The target is a bacterial glutathione-specific gamma-glutamylcyclotransferase, an enzyme that breaks down glutathione. The site combines a helical stretch with nearby loops, and the binder is a 63-residue helical minibinder. All structures and binding effects here are computed estimates that only experiments could confirm.

Target sequence: MLWVFAYGSLMFRPAFPFAAREPAFIEGFERRFWQGSTDHRGVPGAPGRVVTLMPSAGARCFGVAFGVADADASTVLDGLDFRERGGYSRLELPLLRTSDSTLVSTGLVYVANPDNENWLGPATIDDIAMQVRTSVGPSGRNVDYVIGVARALVDIGAVDEHVFDIADRAEPGWRIPARHTARDASAGCALVA

Starting binder: MVEELSEEEARELFLKHFEKYVEENGYDRENYTEQWLEKYFKLFKEYRSEGGDLDLFFALFFR

The two are predicted to dock like this:
Amino acid sequence: MLWVFAYGSLMFRPAFPFAAREPAFIEGFERRFWQGSTDHRGVPGAPGRVVTLMPSAGARCFGVAFGVADADASTVLDGLDFRERGGYSRLELPLLRTSDSTLVSTGLVYVANPDNENWLGPATIDDIAMQVRTSVGPSGRNVDYVIGVARALVDIGAVDEHVFDIADRAEPGWRIPARHTARDASAGCALVA
Amino acid sequence: MVEELSEEEARELFLKHFEKYVEENGYDRENYTEQWLEKYFKLFKEYRSEGGDLDLFFALFFR
Repeated sequence: MLWVFAYGSLMFRPAFPFAAREPAFIEGFERRFWQGSTDHRGVPGAPGRVVTLMPSAGARCFGVAFGVADADASTVLDGLDFRERGGYSRLELPLLRTSDSTLVSTGLVYVANPDNENWLGPATIDDIAMQVRTSVGPSGRNVDYVIGVARALVDIGAVDEHVFDIADRAEPGWRIPARHTARDASAGCALVA
Repeated sequence: MVEELSEEEARELFLKHFEKYVEENGYDRENYTEQWLEKYFKLFKEYRSEGGDLDLFFALFFR
């Protein structure tokens, strides 16, 4: 079984066939809205913000581990590698089960390299939230991406202050569901961020 | 050998799936520039040329 760690839109829109799903975390990384989006959640010259991972000793990053059946593994791996060309690195990391910290498996994690063509880098929570509130791309509002990530974390019982602080500022009241149709918000950001 | 799609046929297939994606999600077709379409059509052609699974392409990029 091929394991893939989702920490962005893939948590709620994996886009590939899977046989297993486990709430999980990785160690030594933290999630940051430091990667730009010029073709889904923003446009060239006015990018949106999506997530990547940054090394951080002692940190944990919560997400979802997806297990892909062996029959599908080669196809899914090739598709993900193709999709993440041009600025992402594929890592293999221990994926730990959120409930008891036991090993699920070693799995794939795609991380945007700093200084890639769409790298935006660090900014304050307020600046990120303002950019998120005002960015719109062909695939919808950047806010919808952020709320999708935030709700996926709540659904697995995880906390991420960086994500939640941005979501709180970008769309106050996001925790209270207006409707049960969050899939519409995530459709255009199925790619790993 | 001769069953590969022509570029025109490939573009028609790509646009068909793109238009379905826009309609199903309620997006505004006018937000998608010709530059955006050409970029993603180029990605579609590259994916095909490497033997990629076309159904997976549409799931990964238009889902």

At the start, binder helix 2 meets target D39 through W36, K39 and Y40, and target F82 through L43, E46, Y47 and E50. On helix 3, L56, L60 and F61 lie along the target helix that carries T75, G79, F82 and R83. Binder Y21, Y27 and Y32 reach the target loop at P138 and S139. Each round edits the parent sequence, meaning the best design so far, and is judged against it.

Let's talk about W36Y/L60M. It is predicted to hurt binding. In the parent sequence, W36 rests on target D39 and hydrogen bonds to its backbone, while L60 lies against target G79 and R83. Tyrosine may not reproduce the indole's geometry, and methionine is floppier than leucine, but the variant has no reliable pose and neither edit can be singled out.

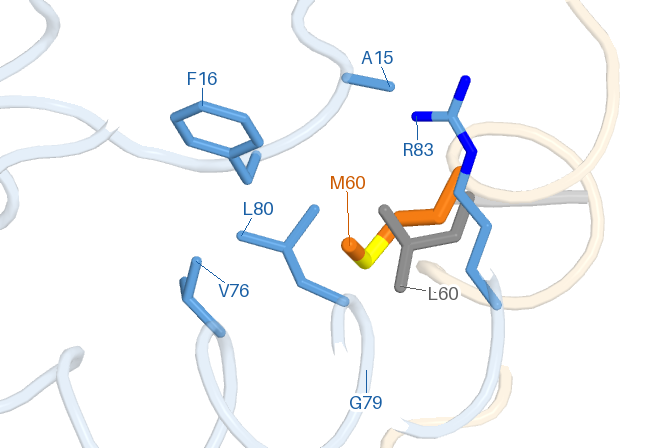
L60M near target G79, L80 and R83, with the old side chain gray, the new one orange and target residues blue. Dashes in these pictures mark polar contacts in a single prediction; the discussion ignores those that don't recur across predictions.

The G52L variant is predicted to bind the target better. This loop glycine makes no lasting contact, whereas leucine reaches target D78 and F82. Other contacts shift too, but the likely gain is extra nonpolar surface buried against the F82 ring. G52L joins the parent sequence.

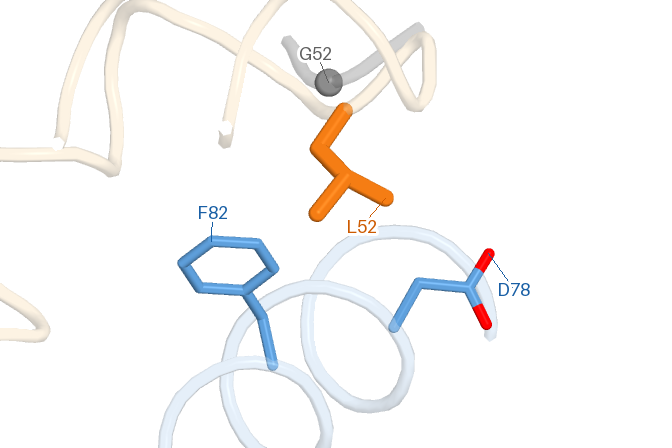
G52L beside target D78 and F82.

For the R63Y variant, the computed strength of binding stays about the same. The binder's terminal arginine leans on target R83 and Y88, and tyrosine only grazes target S9, V50 and Y88. Relief from charge repulsion with R83 may offset the lost packing. The parent sequence keeps R63.

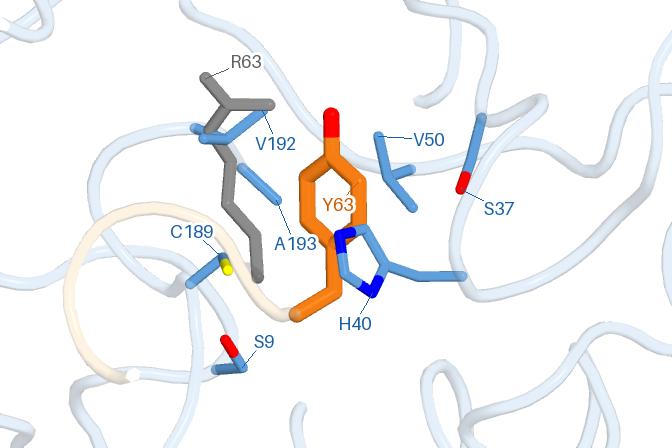
R63Y with target S9, S37, H40 and V50.

Computationally, the binder carrying L60H compares unfavorably with the parent sequence. Leucine sits against target G79 and L80, with its backbone hydrogen bonded to target R83. The histidine variant cannot be placed with confidence. Glycine leaves a shallow surface on a helix, which plausibly suits an aliphatic side chain better than a polar ring.

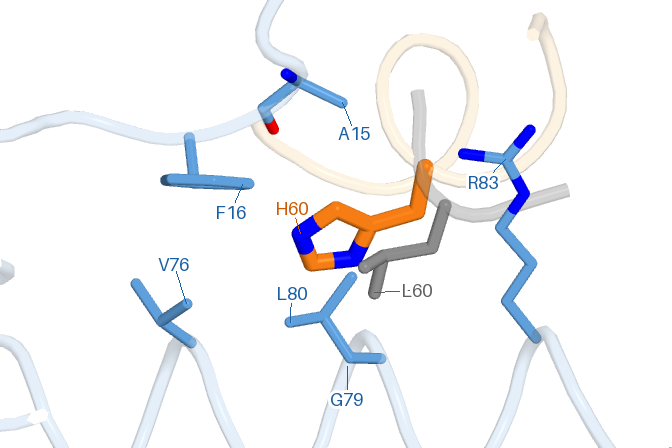
L60H among target A15, F16, G79, L80 and R83.

The thing to know about L56Y/L60D is that it greatly weakens the predicted interaction. Binder L56 normally touches target T75, next to the patch under L60. No dependable pose emerges for the variant. Burying aspartate's charge would probably be costly, though the bulkier tyrosine may contribute.

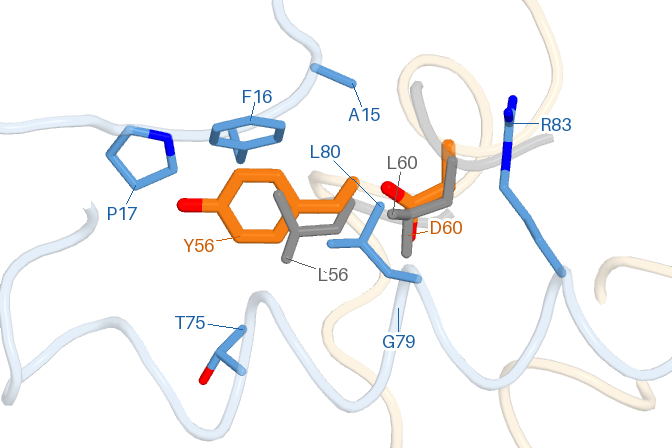
L56Y/L60D with target F16, T75, G79 and L80.

Let's talk about L43I. It makes little difference to modelled binding. Leucine on helix 2 only brushes target F82, while isoleucine settles against it, and binder E46 gains a salt bridge to target R85. Those added contacts bring no clear benefit, so the edit is left behind.

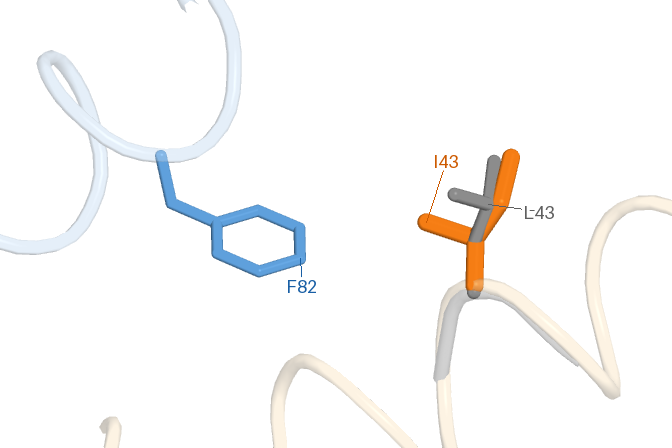
L43I next to target F82.

The Y47E/F62V variant is expected to bind far worse. In the parent sequence, Y47 on helix 2 presses against target F82, and F62 in the tail against target H40. Trading an aromatic neighbor of F82 for a carboxylate is a plausible cause, but both rings go at once, and there is no trustworthy pose to inspect.

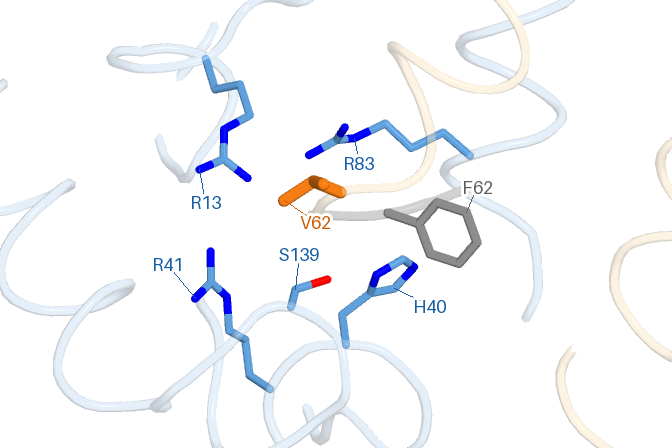
F62V near target R13, H40, R41 and S139.

For the N25D/L60Y variant, the predicted strength of binding shrinks. On helix 1, aspartate turns a faint contact with target R13 into a salt bridge. Tyrosine keeps leucine's contacts and spreads onto target A15, F16 and R83. Both look attractive, so the contacts don't explain the loss.

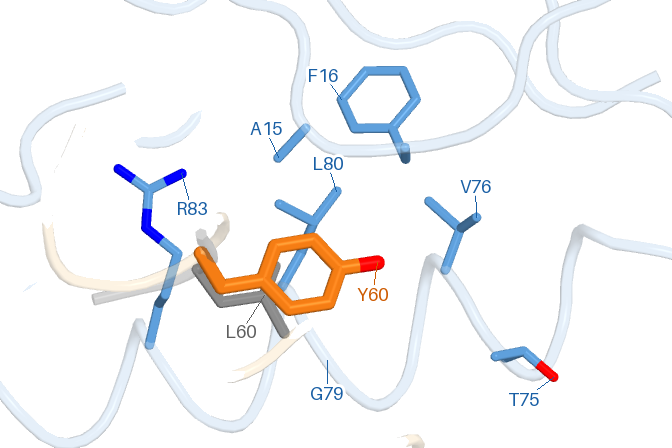
L60Y among target A15, F16, G79, L80 and R83.

Computationally, the binder carrying N31A/Y32F binds more favorably than the parent sequence. In this binder loop, F32 stays on target P138 while alanine largely withdraws from it. Binder W36 now reaches P138 too, and the R63 backbone bonds to target R41. Less polar surroundings may suit the proline ring, though the credit belongs to the pair. Both edits are carried forward.

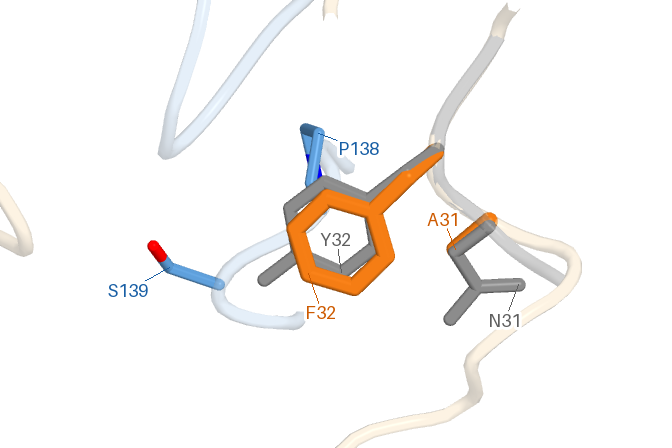
N31A/Y32F beside target P138 and S139.

The thing to know about L43K/F61M is that it strengthens the modelled interaction. Lysine, like leucine, only skims target F82. Methionine preserves the packing against target F82 and R83 and the backbone hydrogen bond to target H40. Elsewhere, binder K39 closes onto target D39, and target R13 bonds to the binder's A59 backbone while releasing Y27. A subtle reseating may be responsible, since the edited positions reveal little. Both edits enter the parent sequence.

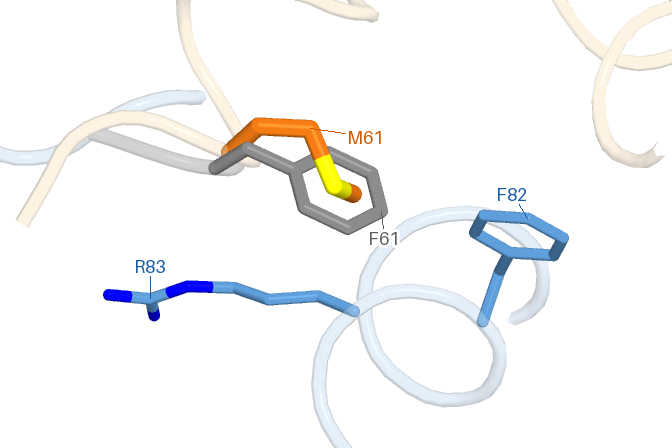
F61M with target F82 and R83.

Let's talk about F57L. It is predicted to hurt binding badly. F57 on helix 3 hardly meets target F82, and leucine actually makes fuller contact, but binder M61 loses its hold on target F82 and R83. The phenylalanine may work as a support that positions the surrounding interface residues.

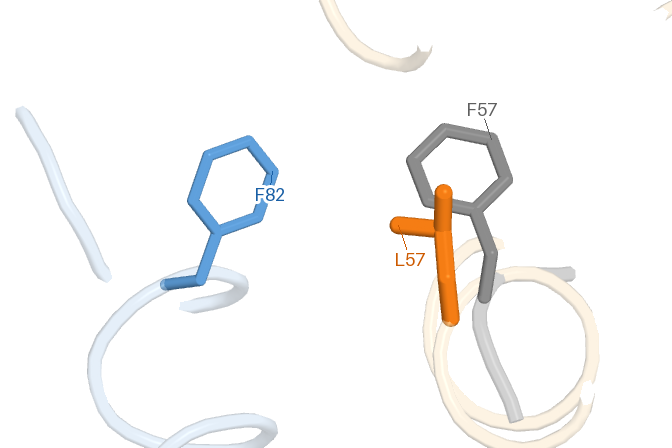
F57L next to target F82.

The M61W/R63E variant is computed to bind about as well as the parent sequence. Tryptophan keeps the contacts with target H40 and F82 but loses R83. Glutamate gives up arginine's salt bridge to target E84, and the terminus instead hydrogen bonds to target S9, S37 and Y145. It looks like an even trade, and neither edit is kept.

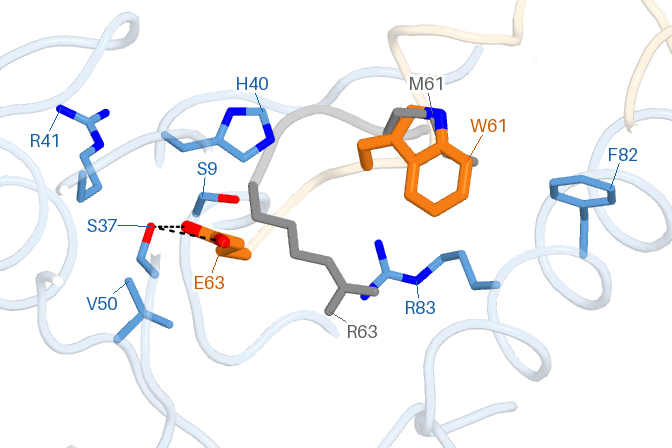
M61W/R63E with target S9, S37, H40, F82 and R83, the old binder overlaid on the new pose.

For the F62W variant, the expected strength of binding falls. Phenylalanine rests on target H40, with its backbone bonded to target R13. Tryptophan instead lies among target S9, F12, R13, R41 and S139, and hydrogen bonds to S139. The binder's backbone bonds to R13 vanish at both 59 and 62, so the larger ring may be pulling the tail out of place.

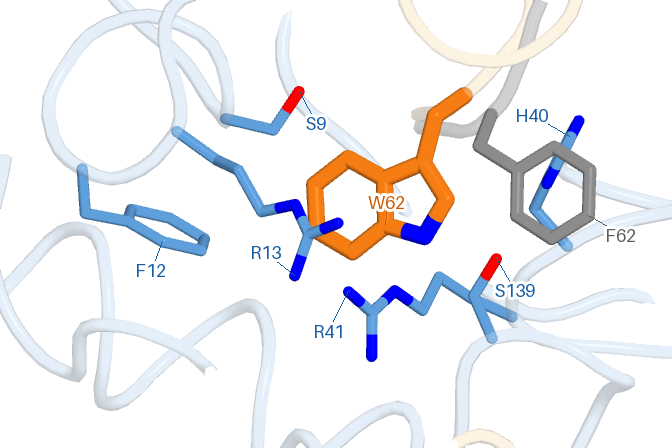
F62W among target S9, F12, R13, H40, R41 and S139.

Computationally, the binder carrying Y21W/Y27W compares very unfavorably with the parent sequence. Y21 on helix 1 hydrogen bonds to target R13, whereas W21 finds no stable partner. In the following loop, W27 stays on target S139 and also touches R13. Tryptophan lacks a hydroxyl to accept a bond from arginine, and the added bulk may also matter.

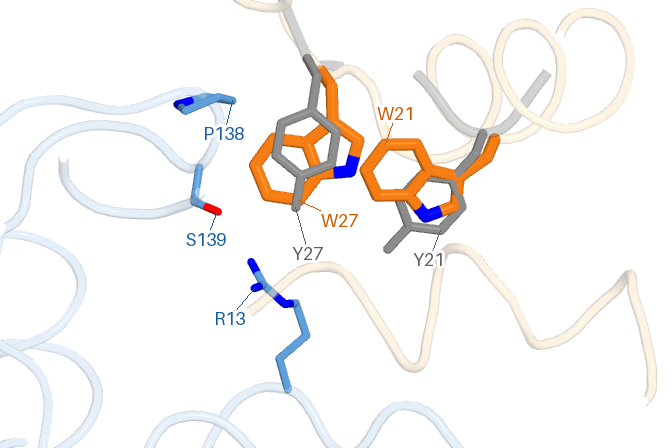
Y21W/Y27W near target R13, P138 and S139.

The thing to know about A59F/L60N is that it sharply weakens the computed interaction. Phenylalanine still touches target A15 but loses alanine's backbone bond to target R13, and binder F62 loses its bond there too. Asparagine retains target G79 and the backbone bond to R83 but lets go of L80. A polar residue on that patch and crowding at 59 are both plausible causes.

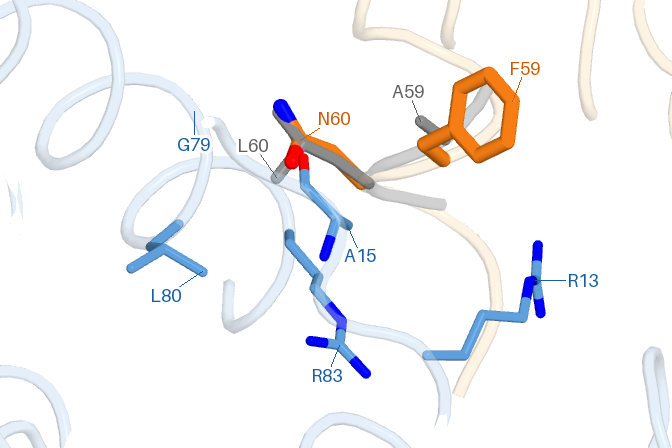
A59F/L60N with target R13, A15, G79, L80 and R83.

Let's talk about Y27K/A31G. It does heavy damage to predicted binding. Tyrosine lies against target S139, while lysine leaves it and merely grazes target A193. Position 31 stays at the fringe of target P138. Lysine's charge may be unwelcome near target R13, and glycine could loosen the binder loop.

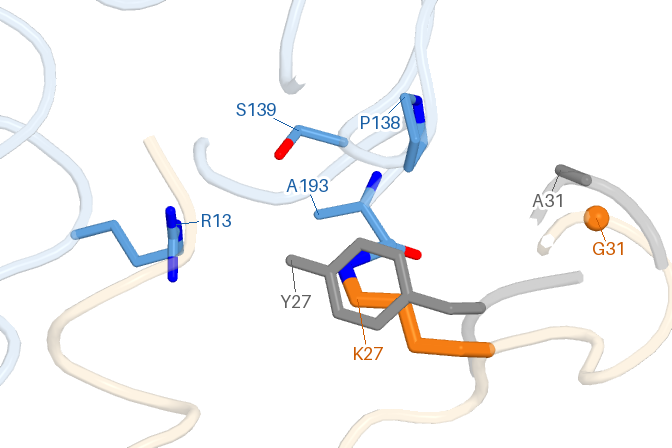
Y27K/A31G with target R13, P138, S139 and A193.

The F62I/R63K variant is predicted to bind better. Isoleucine makes only glancing contact with target R13, H40 and S139. Lysine keeps the salt bridge to target E84, still close to the like charge of R83, and its backbone now bonds to target R13 and H40 as well as R41. Binder Y27 regains its bond to R13 as Y21 and A59 lose theirs. Together, the smaller side chains may let the tail's backbone settle more snugly. Both edits are kept.

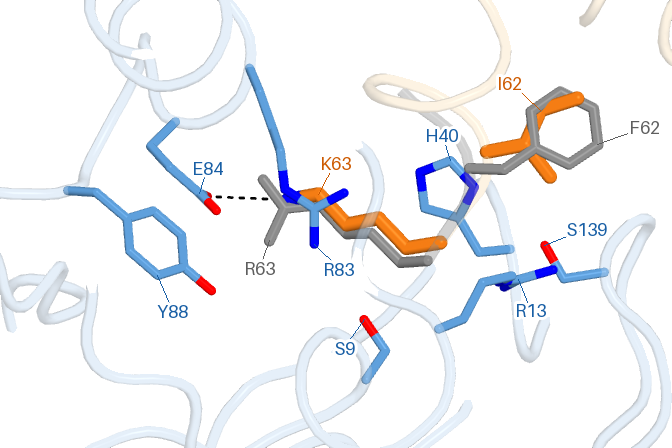
F62I/R63K among target R13, H40, R83, E84 and S139.

That makes N31A/Y32F/L43K/G52L/F61M/F62I/R63K the best design overall. It is predicted to bind far better than the start, with a confidently modelled interface.

Final binder: MVEELSEEEARELFLKHFEKYVEENGYDREAFTEQWLEKYFKKFKEYRSEGLDLDLFFALMIK

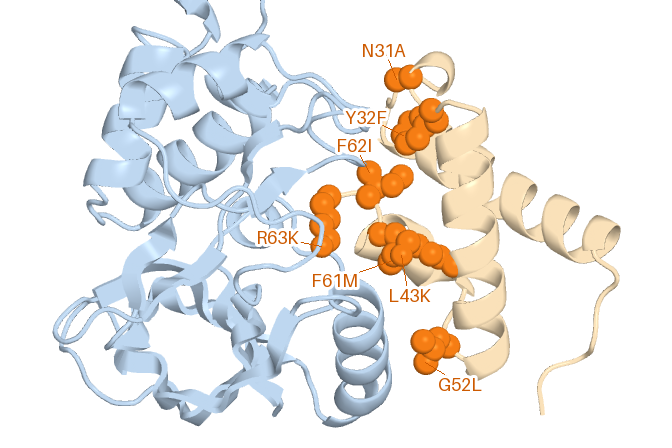
The whole final complex, with the target pale blue, the binder pale orange and side chains that differ from the start as orange spheres.

So what does this target want? The predictions favor a well-covered target F82, surrounded by binder K43, E46, Y47, E50, L52 and M61, with the glutamates also pairing with target R85. Leucine at 52 is the only gain traced to a single edit. Positions 43 and 61 accept several side chains, but 57 prefers phenylalanine to leucine despite its slight direct contact. Against target G79, leucine is favored at 60: every variant replacing it fares worse, though only histidine is tested alone.

At the target's loops, the favored design holds D39 with binder W36, K39 and Y40, covers P138 with an aromatic ring at 32, and offers Y27 to R13 and S139. Its tail presents backbone to target R13, H40 and R41, and a positive side chain to E84, although 63 is fairly tolerant.

The predictions argue against polar residues at 60 and tryptophan at 62. On the less certain evidence of paired edits, they also discourage an acid at 47, lysine at 27, and tryptophans at 21 and 27. Extra contacts alone are a poor guide here, especially when they displace existing packing on F82 or the tail's backbone hydrogen bonds.